# Designing a minibinder against a TfoX N-terminal domain-containing protein

The target is a TfoX N-terminal domain-containing protein from Bacteroidota.

Target sequence: MAFDEKMADRVREIIAPAAKKVEEKKMFGGLCFMVNDKMCVGVKAETVMLRLDPAHVDTLLEEEGCTQMVMGDRIAKGYVFVDNTVLRTKKQLEHWIKMALEYNKIAPPSKKK

Starting minibinder: NEEDYENSPEMYLIMGIMMLQMDLLAVRRAAAGGASAAQRRRIRRLRRRIRRLRRLLRRVQAQ

Structure prediction before any mutation:
């Protein structure tokens, strides 16, 4: 179905001034923000997906509204889902988006080709 | 659309898998008291799509 366009606007407002190259790609009923040719943030109807530093994920999973599905896939490390219910304020959203932007600076490219 | 990832880099496949997992979680939460026939069909479809994307991802990662 459709993604939350209001949340997408909020995410865009944070990312746009903080990054040089941003692309938005619609896929699988969501909107993916690609930053510097790397996945950074995904927006769905009721959740936001974030690529974060894998070393910090275990701690972050303790925060309310943050979950990680068991994927059985090595590449899934560092990806979390955050419920929109804990992203209501600008401060709440910035907390998560800024961590994703920080990791994005050092994250490996998605693919060598 | 699934066609958007025919020649997709690894990243698109990862995003697709994760986004479908969010859909699967939502259906399973809605069906916690017992899944309807429609919900069971949707769960099966989502699982099949996820398996297909995982196979494609493994092929890309092996190259």
């Amino acid at each position: 179905m459709a993604f939350d366009e209001k949340m997408a606007d909020r995410v865009r407002e944070i990312i746009a001034p903080a990054a040089k190259k941003v692309e938005e790609k619609k896929m699988f009923g969501g909107l993916c923000f690609m930053v510097n040719d790397k996945m950074c943030v995904g927006v769905k109807a009721e959740t936001v997906m974030l690529r974060l530093d894998p070393a910090h994920v275990d701690t972050l999973l303790e925060e309310e509204g943050c979950t990680q599905m068991v994927m059985g896939d090595r590449i899934a490390k560092g990806y979390v889902f955050v419920d929109n219910t804990v992203l209501r304020t600008k401060k709440q959203l910035e907390h998560w988006i800024k961590m994703a932007l920080e990791y994005n600076k050092i994250a490996p490219p998605s693919k060598k080709k | 659309n699934e066609e958007d990832y025919e020649n997709s880099p690894e990243m698109y496949l990862i995003m697709g898998i994760m986004m479908l997992q969010m859909d699967l979680l939502a259906v399973r939460r809605a069906a916690a008291g017992g899944a309807s026939a429609a919900q069971r069909r949707r769960i099966r479809r989502l699982r099949r799509r996820i398996r297909r994307l995982r196979r494609l991802l493994r092929r890309v990662q092996a190259q």

Every structure and every effect on binding described here is computed, not measured in an experiment.

## Around the binder's second helix

What happens when L20I and D23T enter the binder's second helix together? The mutant scores below the starting design, which remains the current lead. Originally, binder Leu20 rests against target Phe28, and binder Asp23 forms a salt bridge with target Lys44. The mutant cannot be placed reliably on the target. The lost charge may matter, as may putting two beta-branched residues in a helix, but these effects cannot be separated.

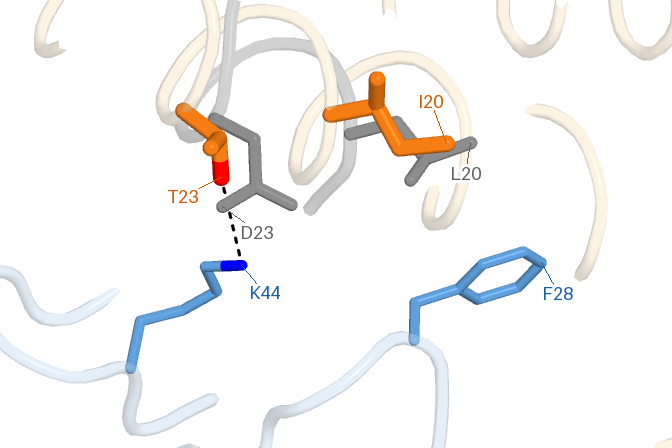
L20I and D23T beside target Phe28 and Lys44, with old side chains in gray, new ones in orange and target residues in blue. Throughout, dashed lines are the polar contacts of just the one model drawn; a bond that most other predictions lack is treated as absent in the text.

Does V60I, near the end of the third helix, make a difference? Predicted binding is essentially unchanged, and the substitution is not kept. Neither valine nor isoleucine holds a lasting contact with the target here. Elsewhere, binder Asn7 gains contact with target Met34 and binder Ser8 hydrogen-bonds to target Ser110, without a net benefit.

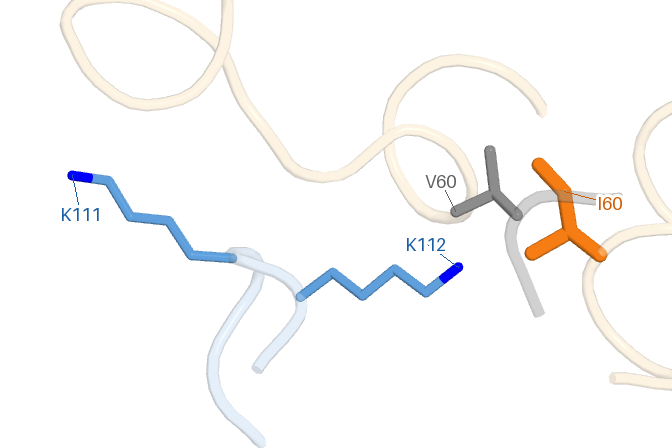
V60I, shown with target Lys111 and Lys112.

How does the second helix take M11N with D23N? This mutant scores about level with the current lead, which stays in place. Binder Met11 lies against target Met34, Lys38, Met39 and Ser110, whereas Asn11 only grazes the surface. Binder Asn23 replaces the salt bridge to target Lys44 with a hydrogen bond. The binder also shifts, bringing its Ile14 against target Ala76 and its Met15 against target Phe28, which may offset the losses.

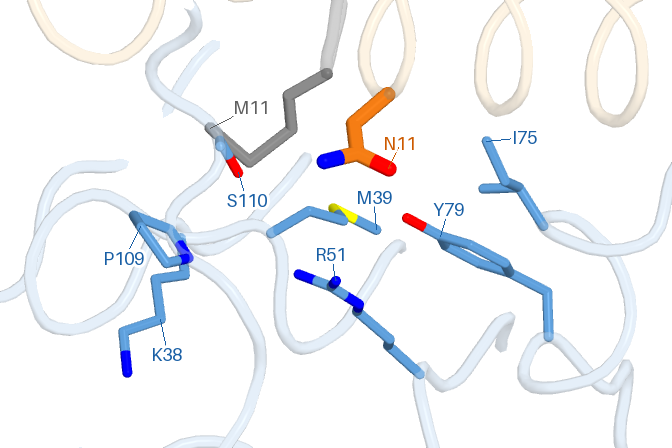
M11N among target residues including Lys38, Met39, Tyr79 and Ser110.

What about E10L and G16F, in the same helix? Together they are predicted to impair binding, and both are dropped. In the current lead, binder Glu10 only brushes target Ile75, and binder Gly16 just reaches target Phe28. A phenyl ring may be too large for the space a glycine leaves, but the mutant has no trustworthy bound model to show which substitution is responsible.

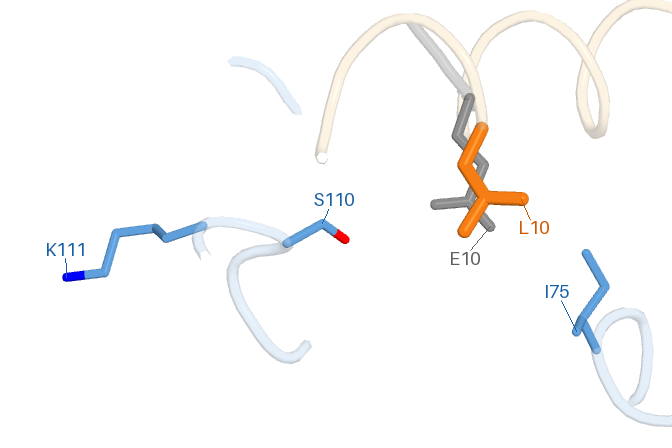
E10L near target Ile75, Ser110 and Lys111.

What does D23Q do by itself? It is computed to be unfavorable, so Asp23 stays. Glutamine cannot form this binder residue's salt bridge with target Lys44, and the mutant's placement becomes uncertain. Charge may not be the whole explanation, since neutral asparagine is tolerated alongside M11N. Glutamine's extra length could also suit the site poorly.

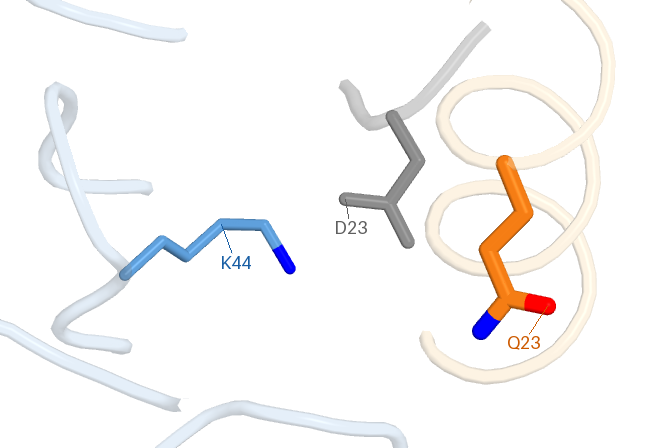
D23Q next to target Lys44.

## The hydrophobic center and the target's C-terminal tail

How does M18V, midway along the second helix, fare? It is predicted to improve binding, and this mutant becomes the current lead. Binder Met18 contacts target Met49, Met71, Tyr79 and Phe81; Val18 keeps Met49 and Tyr79 and picks up Met69.

The shorter hydrophobic side chain may let the helix settle more closely. Consistent with that, binder Ile17 now meets target Met69, while binder Gln21 and Glu10 hydrogen-bond to the backbones of target Val70 and Lys111, respectively.

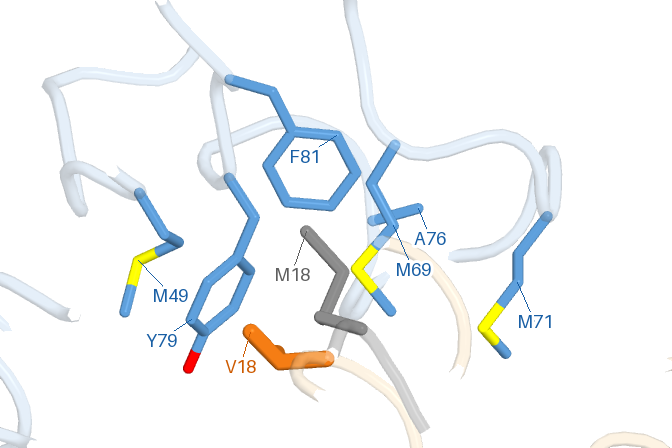
M18V with target Met49, Met69, Met71, Tyr79 and Phe81.

With Val18 in place, what follows from E10Q and R54P? The pair scores below the current lead and is set aside. Binder Glu10 lies along target Ser110 and Lys111 and bonds to the latter's backbone, but Gln10 lets go of this tail. Binder Pro54 touches target Met71 as Arg54 does, though proline may strain the third helix. A new salt bridge from binder Arg29 to target Glu46 evidently does not compensate.

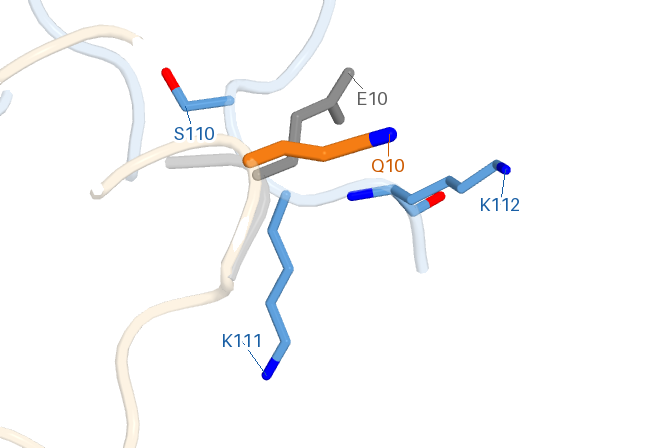
E10Q beside target Ser110, Lys111 and Lys112.

What is the effect of M22F, a turn beyond Val18? It is predicted to diminish binding sharply, so Met22 is retained. This binder methionine fits among target Lys44, Thr47, Val48, Met49 and Phe81, while phenylalanine loses Val48 and Met49. The binder shifts, its Tyr5 leaving target Lys25 and its Glu10 losing the bond to the tail. A rigid ring probably cannot follow a recess that a flexible chain fills.

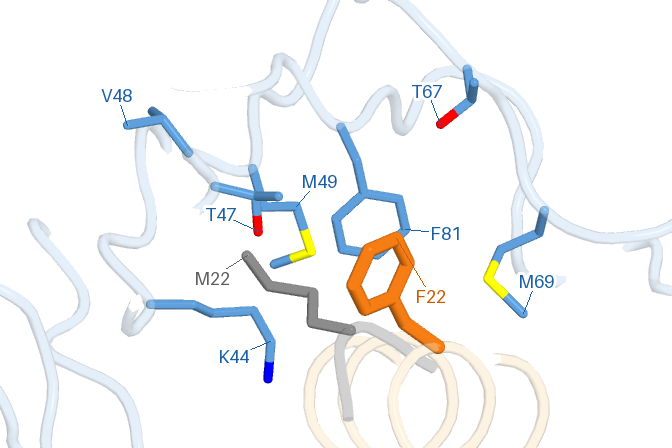
M22F among target Lys44, Thr47, Val48, Met49 and Phe81.

Does N7E, in the first helix, matter? The mutant scores far below the current lead and is discarded. Binder Asn7 only skims target Lys111, and Glu7 has no persistent partner, so direct contacts explain little. However, binder Glu10 loses its hold on Lys111, hydrogen bond included. The added negative charge may disturb how this stretch meets the tail.

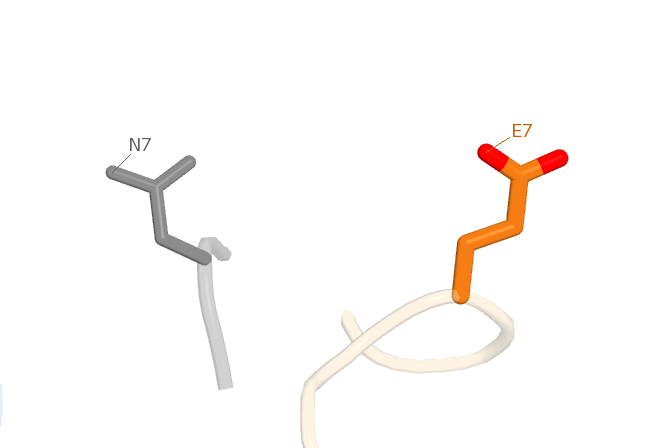
N7E, with the old binder overlaid on the new pose and no target residue near enough to draw.

What comes of pairing Y5W with E10Q? The combination is computed to be strongly unfavorable and is not adopted. It alters both binder Tyr5, which leans on target Lys25, and binder Glu10, which holds the tail, and no dependable bound arrangement emerges. Both mutants containing Gln10 fall behind, which casts suspicion on it, although neither tests it alone.

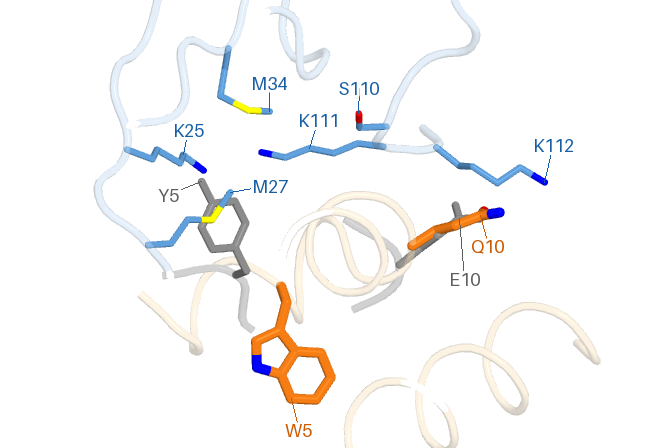
Y5W and E10Q with target residues including Lys25, Met27, Ser110 and Lys111.

How does the second helix respond to I14M? The substitution is predicted to impair binding severely, and Ile14 stays. This binder residue sits against target Met39 and Tyr79; with methionine, the complex can no longer be modelled with confidence. Both side chains are hydrophobic, so the site appears to prefer isoleucine's compact, branched shape.

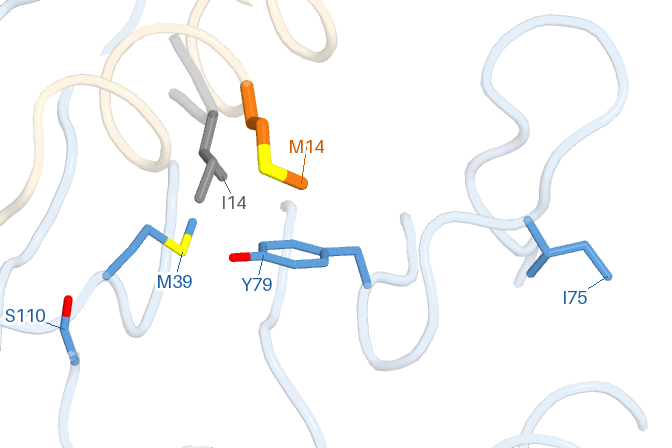
I14M near target Met39, Ile75, Tyr79 and Ser110.

What do Q61I and Q63E do at the binder's C-terminus? They are computed to be unfavorable, leaving the current lead unchanged. Local contacts offer no explanation: binder residue 61 grazes target Ile75 either way, and residue 63 has no stable partner in either form. Farther off, binder Glu10 detaches from target Ser110 and Lys111, suggesting an indirect effect.

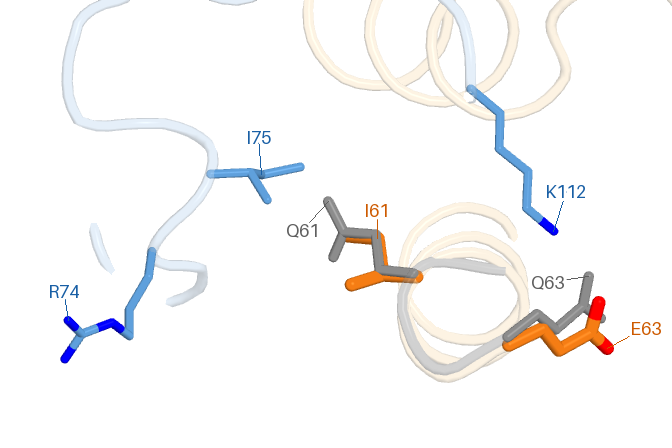
Q61I and Q63E with target Arg74, Ile75 and Lys112.

## The target's strands near Gly30 and Lys44

How do E6R and M19F fare together? They are predicted to boost binding, and both join Val18 in the current lead. Binder Met19 contacts target Phe28, Gly30, Cys32 and Lys44; Phe19 keeps these and adds Leu31 and Gly42. Glycines leave a strand's backbone exposed, offering a flat surface that can suit an aromatic ring.

Binder residue 6 has no lasting target contact before or after, so Phe19 is the likelier contributor, though it is not tested alone. Elsewhere, binder Asp4 gains target Met27 and binder Met11 gains target Met39. Binder Tyr5 leaves target Lys25 and binder Glu10 loses its bond to the tail, so neither interaction seems indispensable.

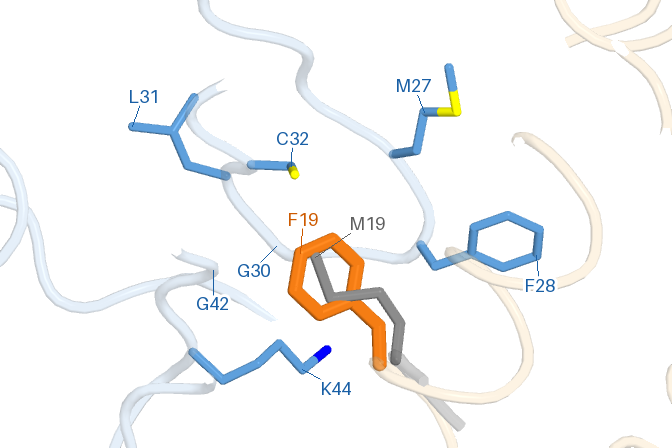
M19F with target Phe28, Gly30, Leu31, Cys32, Gly42 and Lys44.

What happens when R6W and D23N are added to this design? The mutant scores far below the current lead and is abandoned. Binder Arg6 has no steady contact to lose, whereas Asn23 gives up the salt bridge to target Lys44, and no reliable complex is predicted. Asn23 is tolerated in the earlier pairing with M11N, so either its effect depends on context or the bulky tryptophan carries a cost.

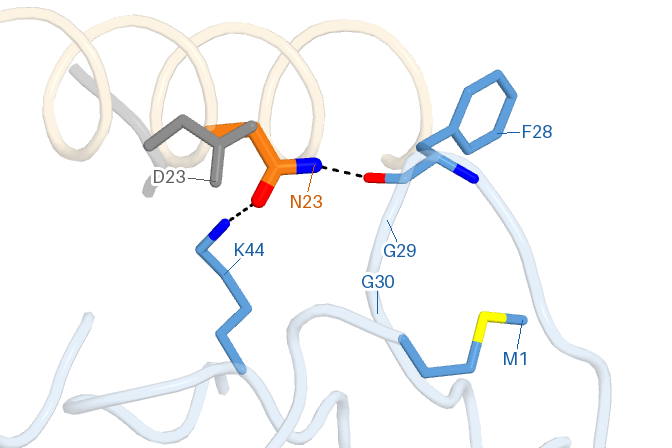
D23N with target Met1, Phe28, Gly29, Gly30 and Lys44.

## The rim of the interface

What results from S8N, in the loop before the second helix, together with L25M? This mutant scores above the current lead and replaces it. Binder Ser8 only brushes target Ser110 and Lys111, while the longer Asn8 hydrogen-bonds to Ser110, and binder Glu10 regains its bond to the Lys111 backbone.

Binder Met25 rests on target Phe81 as leucine does, although binder Gln21 loses that ring and binder Met11 leaves target Ser110. A better polar fit to the tail is a plausible reason for the gain, but neither substitution can take sole credit.

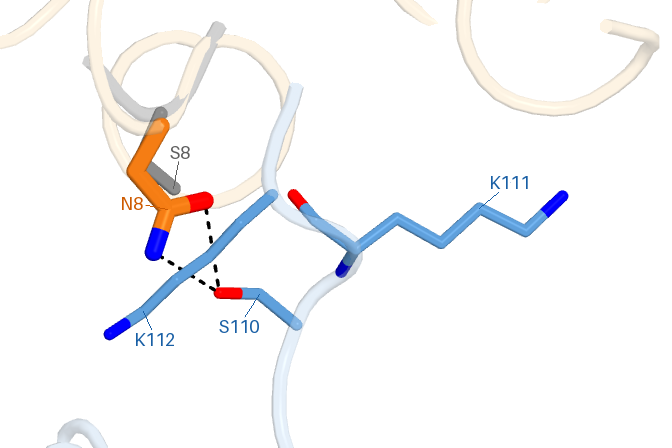
S8N beside target Ser110, Lys111 and Lys112.

Does D4E change anything in the first helix? It is computed to be about neutral, and Asp4 is kept. Either acidic binder residue forms a salt bridge with target Lys25 and touches target Met27. The flexible lysine presumably accommodates the extra methylene group.

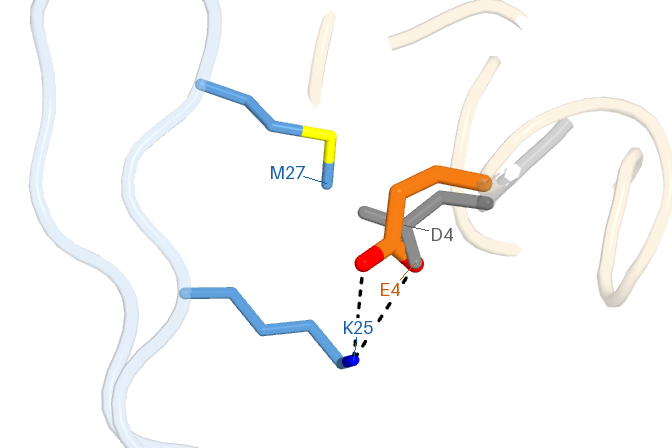
D4E next to target Lys25 and Met27.

Where do Q21V and L57I leave the design? They are predicted to diminish binding, and neither is carried forward. Binder Gln21 lies against target Met69 and Val70 and hydrogen-bonds to the Val70 backbone. Valine touches target Met69 and Phe81, but its side chain cannot make that bond. Binder residue 57 meets target Ile75 either way. The cost may come from the missing bond, along with the loss of the one between binder Asn8 and target Ser110.

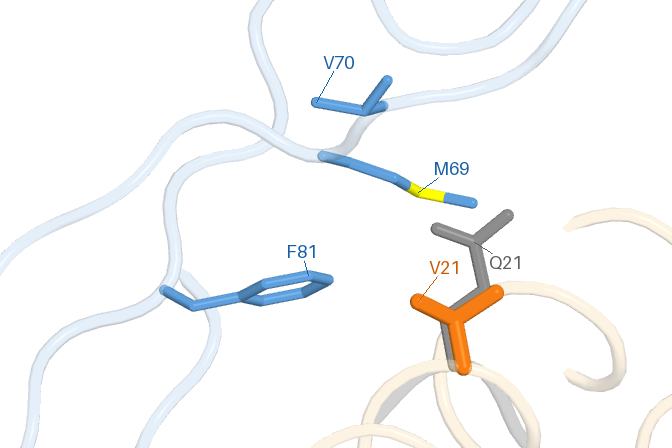
Q21V with target Met69, Val70 and Phe81.

How does Y12I combine with M25F? The result is computed to be highly unfavorable, and the current lead stands. Binder Tyr12 spans target Met27 and Phe28, while isoleucine reaches only Met27. Binder Phe25 meets target Thr47 in place of Phe81. Although binder Leu53 picks up target Phe28, binder Asp4 loses target Met27, binder Ile14 loses target Tyr79, and binder Glu10 loses its bond to the tail. Either substitution could be behind this widespread loosening.

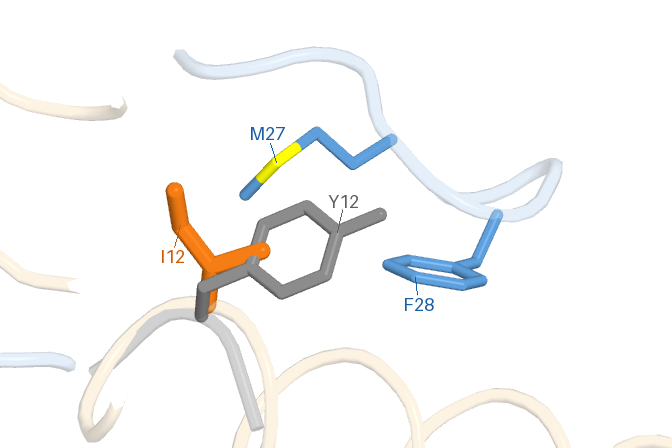
Y12I beside target Met27 and Phe28.

## The whole interface

The best design carries E6R, S8N, M18V, M19F and L25M. It scores far above the starting design, and its interface is predicted with confidence.

Its sequence: NEEDYRNNPEMYLIMGIVFLQMDLMAVRRAAAGGASAAQRRRIRRLRRRIRRLRRLLRRVQAQ

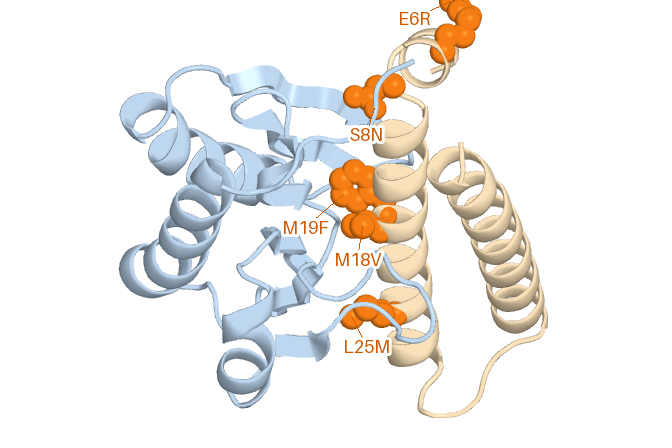
The final complex, with the target in pale blue, the binder in pale orange and side chains that differ from the start as orange spheres.

The predictions favor a hydrophobic face on the binder's second helix, with shape mattering at each site. Compact, branched Ile14 and Val18 suit the surface around target Tyr79. Aromatic Phe19 appears to suit the patch at target Gly30 and Gly42, while flexible Met22 reaches target Val48 and Met49. Binder Met11, Tyr12, Met15, Ile17 and Met25 complete this face.

Around it, the predictions favor polar side chains with specific partners: an acid at binder position 4 for target Lys25, Asp23 for target Lys44, Gln21 for the backbone of target Val70, and Asn8 and Glu10 for the target's tail. In the final model, binder Arg29 also pairs with target Glu46 and Asp83, and binder Arg54 with target Asp73.

The clearest things to avoid in the binder, each computed to be unfavorable alone, are phenylalanine at 22, methionine at 14, glutamate at 7 and glutamine at 23. Paired substitutions suggest, less firmly, that the predictions also favor leaving Glu10, Tyr12 and Gln21 in place.